Tuning a minibinder against an Acidobacteriota phosphoglycolate phosphatase

The landmark of this site is a proline in one of the target's helices, which offers a nonpolar ring between a glutamate and an arginine. The target is a phosphoglycolate phosphatase from Acidobacteriota, and the design is a 90-residue minibinder. All structures and binding effects here come from calculation rather than experiment.

Target sequence: MRLVLFDIDGTLLSCGRQVGEMFLAALEEVYQRPCAIDGYSFAGKTDPQIVLDLLTAAGLERPAILERLPRMQQLYLGWLEERLDPERMRLLPGVREVLGRLASRRDLQLGLLTGNWRRGAMAKLGRFGLESHFPFGAFGDDGVDRPSLLPVALDRAERVSGRRFRAEETVIVGDSLLDVACGRAHGVPVLAVATGFTSGDALASGGASWVVENLLAAESLLSSHAA

Starting binder: SDSFLKSFISSKDYVRLLDAFQLFFPNFVIFDEDGDLGFYYYDKKKDDTYYVKLDEDIIKELIKHAKKSPDAFLDFFLKYFKKNAKKLKR

The predicted pose of the binder on its target:
């Protein structure tokens, strides 16, 4: 049995600009500060890391950021759940078909490894009816630093499947250098898809175990018995 | 202490703590703060945020109760929270 952990944004789906717009609006409303995003990449970061990065750059100290963070989180998540517009979203190539086939396999355990807060992840996946493919995950609720999420996902996978997955029995499917770094920190192979903002060449140079154009191209690699 | 927290955050007990809180509190955040955990809870009805520090001794007690049952965890945590939480300014 193999564990397959998916990122969401840039791997399964795209939400366009609306999520970043809601995120920034919630930050500005709660913290009463404009946030400069020039040159800042959201790719692969957890939601709390993005909050800390942007507000530290805006001149706030960590305690001042944290004391308002739950309010910002609840405002943003409420807006996301209410306002996320499916006409501005798309599934990335092959995602519906491949997940449908993978979910029927008895030799795979599927889960999420995402920087989204859990409610945000469910709102995004819910627009496409995909949330039921993922009985567990690790989310931005579970840690700020992306590599810290993988042990959480492994422990929850053990609870769901009744077995502990070794690093060589686990694959991360993601689109960012932070997905690649997360796998490398734990000796977990990364199947990188070039469907986000990061080029295939950059993903390979970052140390991805495989780089493919999209999830259709990934499926045969998940079918191989690389023990 | 810093060394306790680093070891704890990588442990199965950390996931147990997260799952226990998430079972009862959909609107909290937890962050490491100088070797302790800071627990921040937003009460949407009152529009108030509450903070309580979880040091090594309290984390160990929370884990002990979580290993017994969800109700034991909640009873212990609520007593601690009621006694020690601070209401933060918005």
């Amino acid at each position: 049995m193999r564990l397959v952990l998916f990122d969401i944004d840039g791997t399964l789906l795209s939400c366009g600009r609306q999520v970043g717009e809601m995120f920034l609006a919630a930050l500005e409303e709660v913290y009463q500060r404009p946030c400069a995003i020039d040159g800042y990449s959201f790719a692969g970061k957890t939601d709390p890391q993005i909050v800390l990065d942007l507000l530290t750059a805006a001149g706030l100290e960590r305690p001042a950021i944290l004391e308002r963070l739950p309010r910002m989180q609840q405002l943003y998540l409420g807006w996301l759940e209410e306002r996320l517009d499916p006409e501005r979203m798309r599934l990335l190539p092959g995602v519906r078909e491949v997940l449908g086939r993978l979910a029927s396999r008895r030799d795979l355990q599927l889960g999420l490894l995402t920087g989204n807060w859990r409610r945000g992840a469910m709102a995004k996946l819910g627009r496409f009816g995909l949330e039921s493919h993922f009985p567990f995950g690790a989310f931005g609720d579970d840690g700020v630093d992306r590599p810290s999420l993988l042990p959480v996902a492994l422990d929850r996978a053990e609870r769901v499947s009744g077995r502990r997955f070794r690093a060589e029995e686990t694959v991360i499917v993601g689109d960012s250098l932070l997905d690649v770094a997360c796998g490398r920190a734990h000796g977990v192979p990364v199947l990188a898809v070039a469907t986000g903002f990061t080029s295939g060449d950059a993903l390979a140079s970052g140390g991805a175990s495989w780089v493919v154009e999209n999830l259709l191209a990934a499926e045969s690699l998940l079918s191989s018995h690389a023990a | 202490s810093d060394s306790f927290l680093k070891s704890f955050i990588s442990s199965k007990d950390y996931v147990r703590l997260l799952d226990a809180f998430q079972l009862f509190f959909p609107n909290f955040v937890i962050f490491d703060e100088d070797g302790d955990l800071g627990f921040y809870y937003y009460d949407k009805k009152k529009d108030d945020t509450y903070y309580v520090k979880l040091d090594e001794d309290i984390i160990k007690e929370l884990i002990k109760h979580a290993k017994k049952s969800p109700d034991a965890f909640l009873d212990f945590f609520l007593k601690y929270f009621k006694k020690n939480a601070k209401k933060l300014k918005r």

That proline is target P70, and the binder's sheet covers it with V29, Y40 and Y42. Nearby, binder F31 rests against target P48, L66, L69 and V144. The binder's second helix faces a more charged surface, including target D142, D155, R156 and R159. Each round makes one or more swaps in the baseline, meaning the best design so far, and is judged against it.

1. K12S+R90N. The predicted effect is positive. In the second helix, binder K12 forms a salt bridge with target E158 and leans on D155, but also sits near the like charge of R164. Serine only grazes target D155 and R159. The binder's last residue makes marginal contact as either arginine or asparagine. Relief of repulsion may outweigh the lost salt bridge, though neither swap is tested alone. Both enter the baseline.

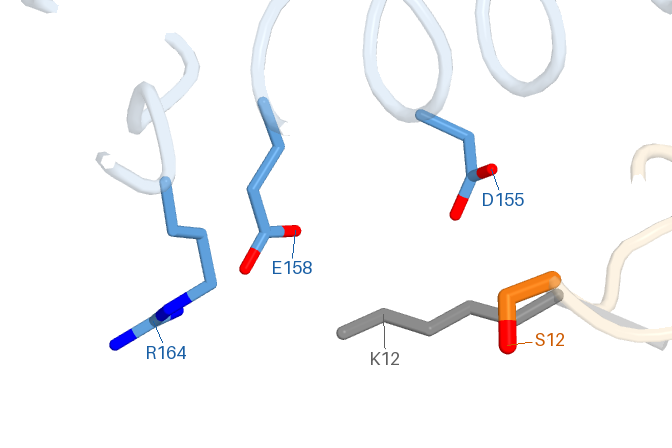
K12S beside target D155, E158 and R164, with the old side chain in gray, the new one in orange and target residues in blue. Each close-up shows one of several predicted models, with close polar atoms joined by dashes; the text follows the consensus of the predictions, so the two can differ.

2. R16E+P26N. This pair is predicted to be neutral. Replacing binder R16 removes a positive charge near target R159, but the glutamate finds no lasting partner. Loop residue N26 makes a backbone hydrogen bond to target Q74, which the proline only brushes. Elsewhere, binder T49 gains a hydrogen bond to the backbone of target E67, while binder Y14 loses its bond to that of D142. Gains and losses may cancel, and the baseline stays.

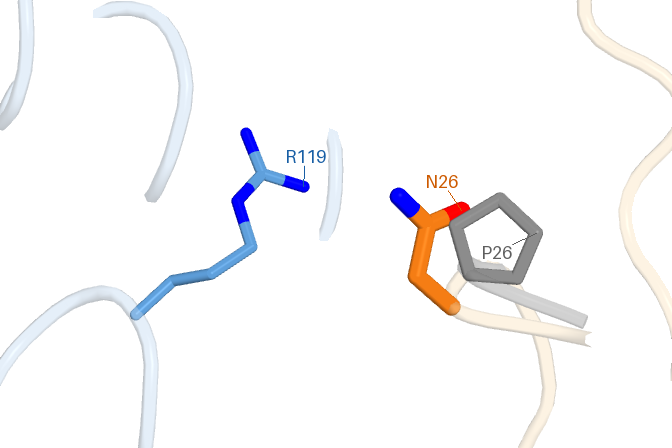
P26N, shown with target R119.

3. V15N+Y42W. The predicted effect is strongly negative. Binder V15 lies against target V152 and D155, whereas asparagine leaves V152 and hydrogen bonds to D155 and R156. Binder D19 loses its salt bridge to R156, and binder Q22 its bond to target D142. W42 keeps the tyrosine's neighbors, target P70, R71 and Q74. The asparagine may disturb the polar network, but the bulkier ring could also be responsible. Neither is kept.

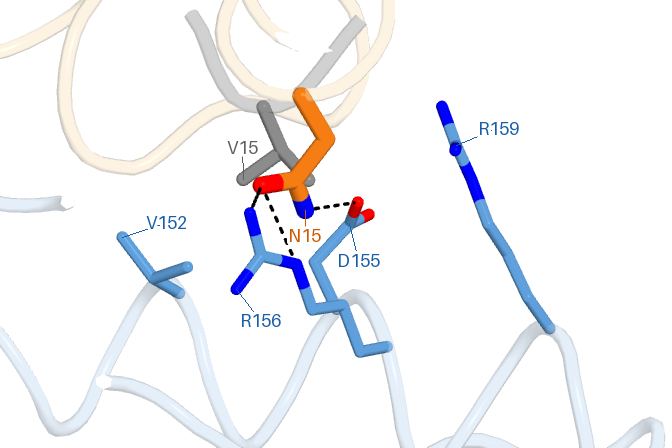
V15N among target V152, D155, R156 and R159.

4. V15E+Y42Q. Together these are predicted to be highly deleterious. The binder cannot be placed reliably, so there are no new contacts to read. Glutamate would bring a negative charge next to target D155, and glutamine would take an aromatic face off target P70. Either could plausibly do the damage.

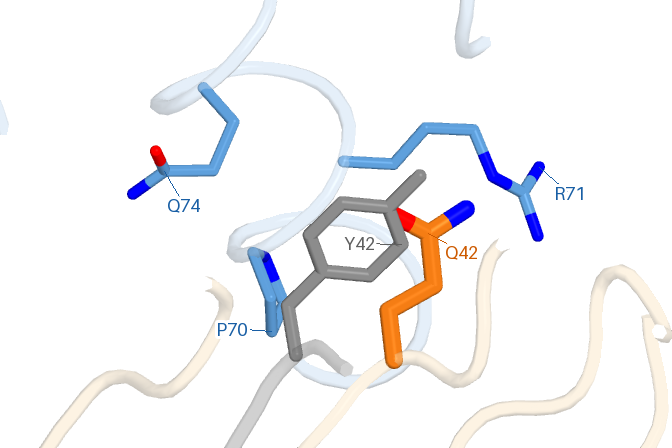
Y42Q, with target P70, R71 and Q74.

5. D19Y. This swap has a large negative predicted effect. In the baseline, binder D19 reaches from the second helix to form salt bridges with target R156 and R159. The tyrosine variant has no trustworthy bound structure. A compact carboxylate suits those arginines, and a bulky neutral ring probably cannot replace it.

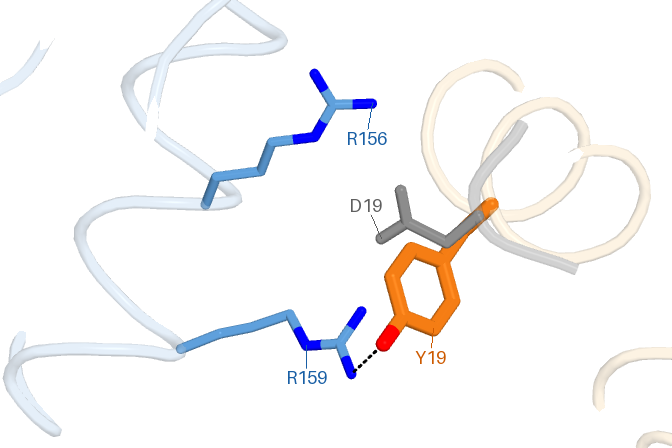
D19Y alongside target R156 and R159.

6. F31L+K89G. The combination is predicted to be strongly deleterious. On the first strand, leucine retains target L66 and V144 but no longer reaches P48 and L69 as F31 does. Binder Q22 also loses its bond to target D142, and binder N27 its packing against Q74. Binder K89 only skims target E67, and glycine makes no stable contact. An underfilled hydrophobic patch is thus the likelier cause, although the swaps are not separated.

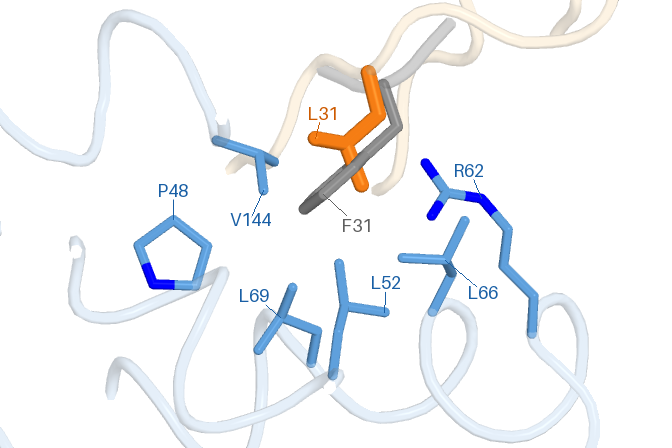
F31L amid target P48, L52, R62, L66, L69 and V144.

7. D32E. The prediction is essentially unchanged, and the baseline stands. Binder D32, on the first strand, holds target R62 through a salt bridge and a backbone hydrogen bond. The longer glutamate keeps the charge but hardly meets R62, suggesting that those interactions are dispensable here.

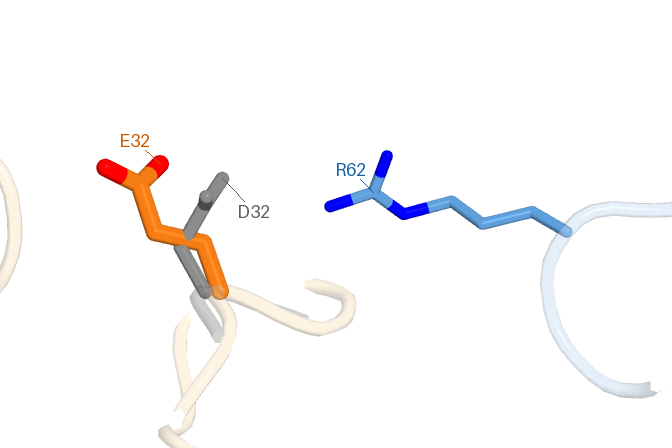
D32E next to target R62.

8. A66S. This one is predicted to be neutral and is not adopted. Binder position 66 lies in the third helix, where neither alanine nor serine has a persistent contact with the target. The added hydroxyl presumably has nothing to offer the interface.

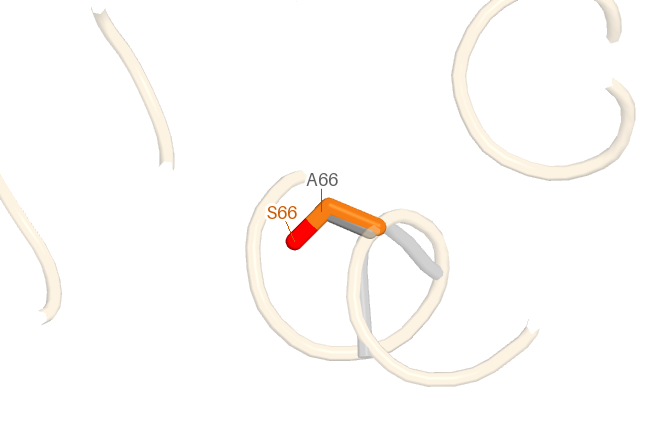
A66S, with no target residue near enough to draw.

9. Q22R. The predicted effect is negligible. Binder Q22, in the second helix, hydrogen bonds to target D142. Arginine turns that into a salt bridge and lies against target R118, but brings its charge close to both R118 and R156. Attraction and repulsion may balance, and glutamine stays.

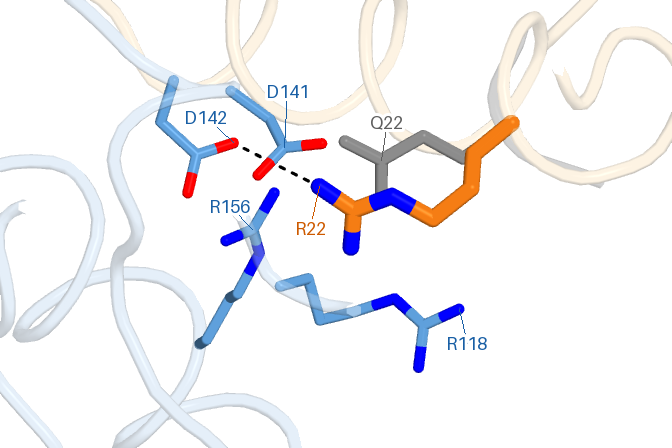
Q22R among target R118, D141, D142 and R156.

10. V15T+D32N. The pair is predicted to be neutral. Threonine gives up the valine's contact with target V152, stays against D155 and adds a hydrogen bond to it, while binder L18 picks up V152. N32 preserves the backbone bond to target R62 without the salt bridge. This round alone cannot distinguish silent swaps from opposing ones, and the baseline is unchanged.

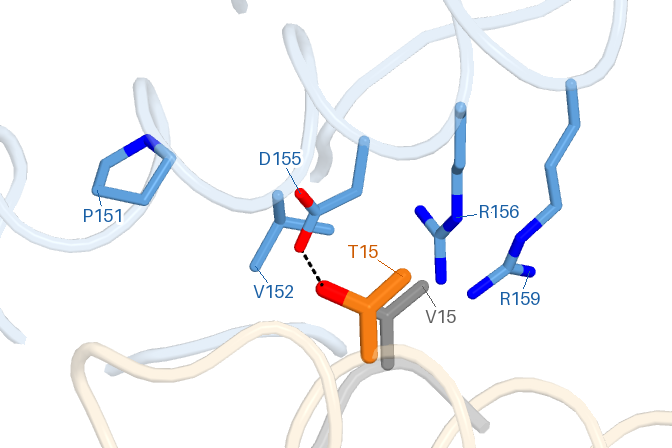
V15T, with target P151, V152, D155, R156 and R159.

11. L18K+N27H. Here the predicted effect is sharply negative. In the baseline, binder L18 rests on target D142, and binder N27 both packs against and hydrogen bonds to target Q74. No dependable complex emerges for the variant. Lysine might seem a good partner for D142, but target R156 is also close, and histidine may fit poorly at Q74. The blame cannot be assigned.

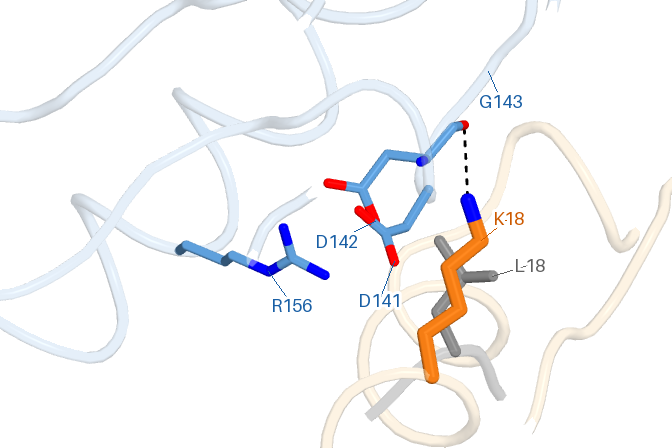
L18K beside target D141, D142, G143 and R156.

12. P26G+D32P. These swaps leave the prediction about where it is. Glycine in the binder's loop makes a backbone hydrogen bond to target Q74. Proline at position 32 has neither a charge nor a backbone NH, and retains only a glancing contact with target R62. Losing the R62 interactions again appears tolerable, but neither swap is carried forward.

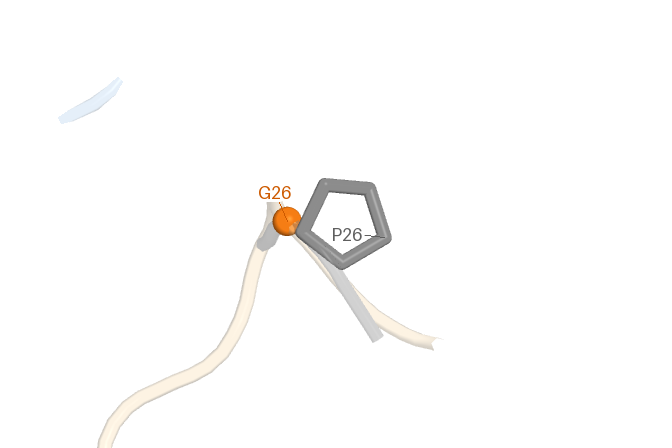
P26G, with no target residue within drawing distance.

13. D32A. Alanine is predicted to be severely deleterious, and the variant has no credible docked arrangement. It is tempting to blame the missing salt bridge to target R62, but the variants with glutamate, asparagine and proline all lose it too and hold level. The contacts do not explain this result.

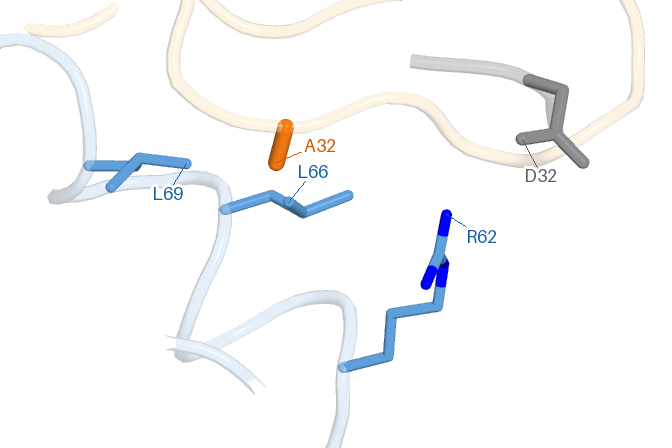
D32A laid onto the earlier design's pose, with target R62, L66 and L69.

14. S10L+L88K. The predicted effect is negative. In the first helix, binder S10 has no stable target contact, and leucine only just reaches target P151. At binder position 88, lysine lies against target E67 as leucine does, without forming a salt bridge. Binder F31 gains target L52, but binder Q22 loses its bond to D142 and binder N27 its packing on Q74. Those indirect losses may matter, whichever swap causes them.

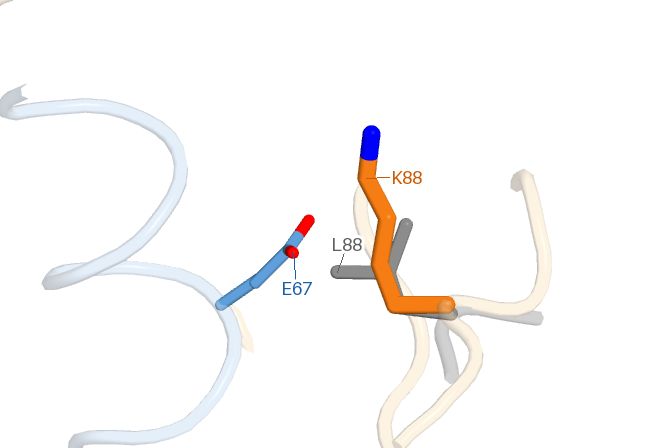
L88K next to target E67.

15. V15T. On its own, this swap is predicted to be beneficial, and it joins the baseline. Threonine has the branched shape of valine and still sits against target D155, now with a hydrogen bond to it. Binder L18 takes over the contact with target V152, so the gain probably comes from adding a polar interaction at little cost in packing. In hindsight, D32N seems to offset this benefit in round 10.

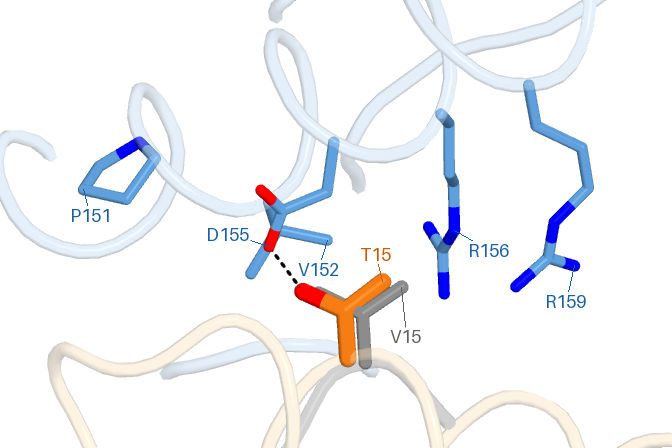
V15T among target P151, V152, D155, R156 and R159.

16. Y42K. The predicted effect is negative, and by a wide margin. On the second strand, lysine still touches target P70, R71 and Q74, but puts a flexible cation beside R71 in place of a flat ring. Binder Q22 loses its bonds to target D142 and R156, and binder D32 its salt bridge to R62. New contacts from binder N27 to target R119 and binder T49 to P70 apparently fail to compensate. Tyrosine stays.

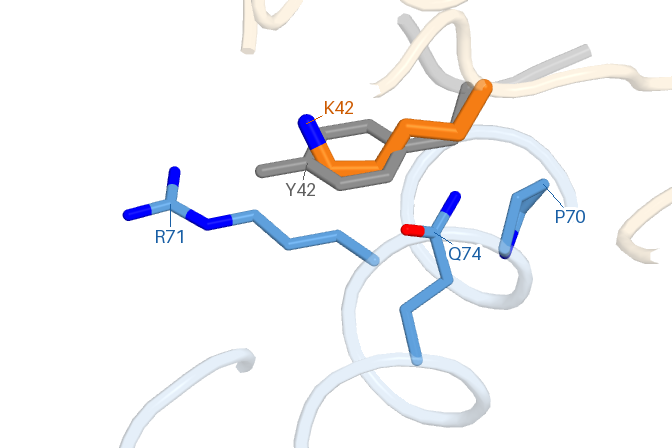
Y42K against target P70, R71 and Q74.

The best design is the one from round 15, carrying K12S+V15T+R90N. It is predicted to be far better than the starting binder, and its interface is modelled with confidence.

Final binder: SDSFLKSFISSSDYTRLLDAFQLFFPNFVIFDEDGDLGFYYYDKKKDDTYYVKLDEDIIKELIKHAKKSPDAFLDFFLKYFKKNAKKLKN

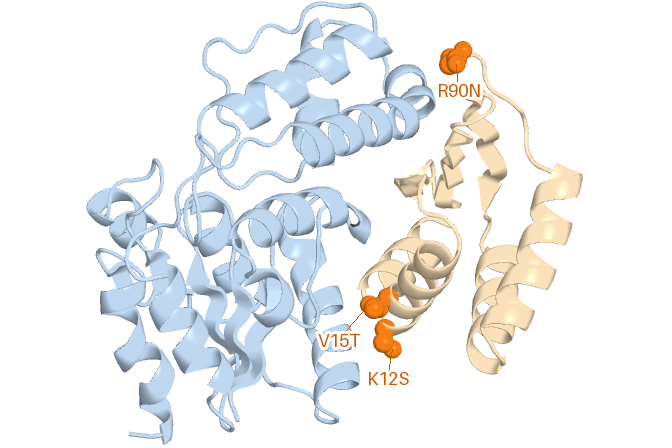
The whole final complex, with the target in pale blue, the binder in pale orange and side chains that differ from the start as orange spheres.

For this target, the predictions favor a sheet that covers the surface around P70 with nonpolar and aromatic side chains. That means a large ring at binder position 31, spanning target P48, L66, L69 and V144, and tyrosine at 42. Every variant replacing either fares much worse, although only Y42K is tested alone. Binder V29 and Y40 complete that cover and D47 pairs with target R71, but none of these is varied.

Along the binder's second helix, the predictions favor closely matched polar groups: threonine at 15 for target D155, aspartate at 19 for R156 and R159, and a hydrogen bond donor at 22 for D142. Binder L18 supplies packing against target D142 and V152. Serine at 12 is favored in combination with R90N.

They argue against trading the acid at binder position 19 for a neutral ring, or adding positive charge near the target's arginines, which is neutral at best. Position 32 accepts several side chains but not alanine, so aspartate remains the safest predicted choice.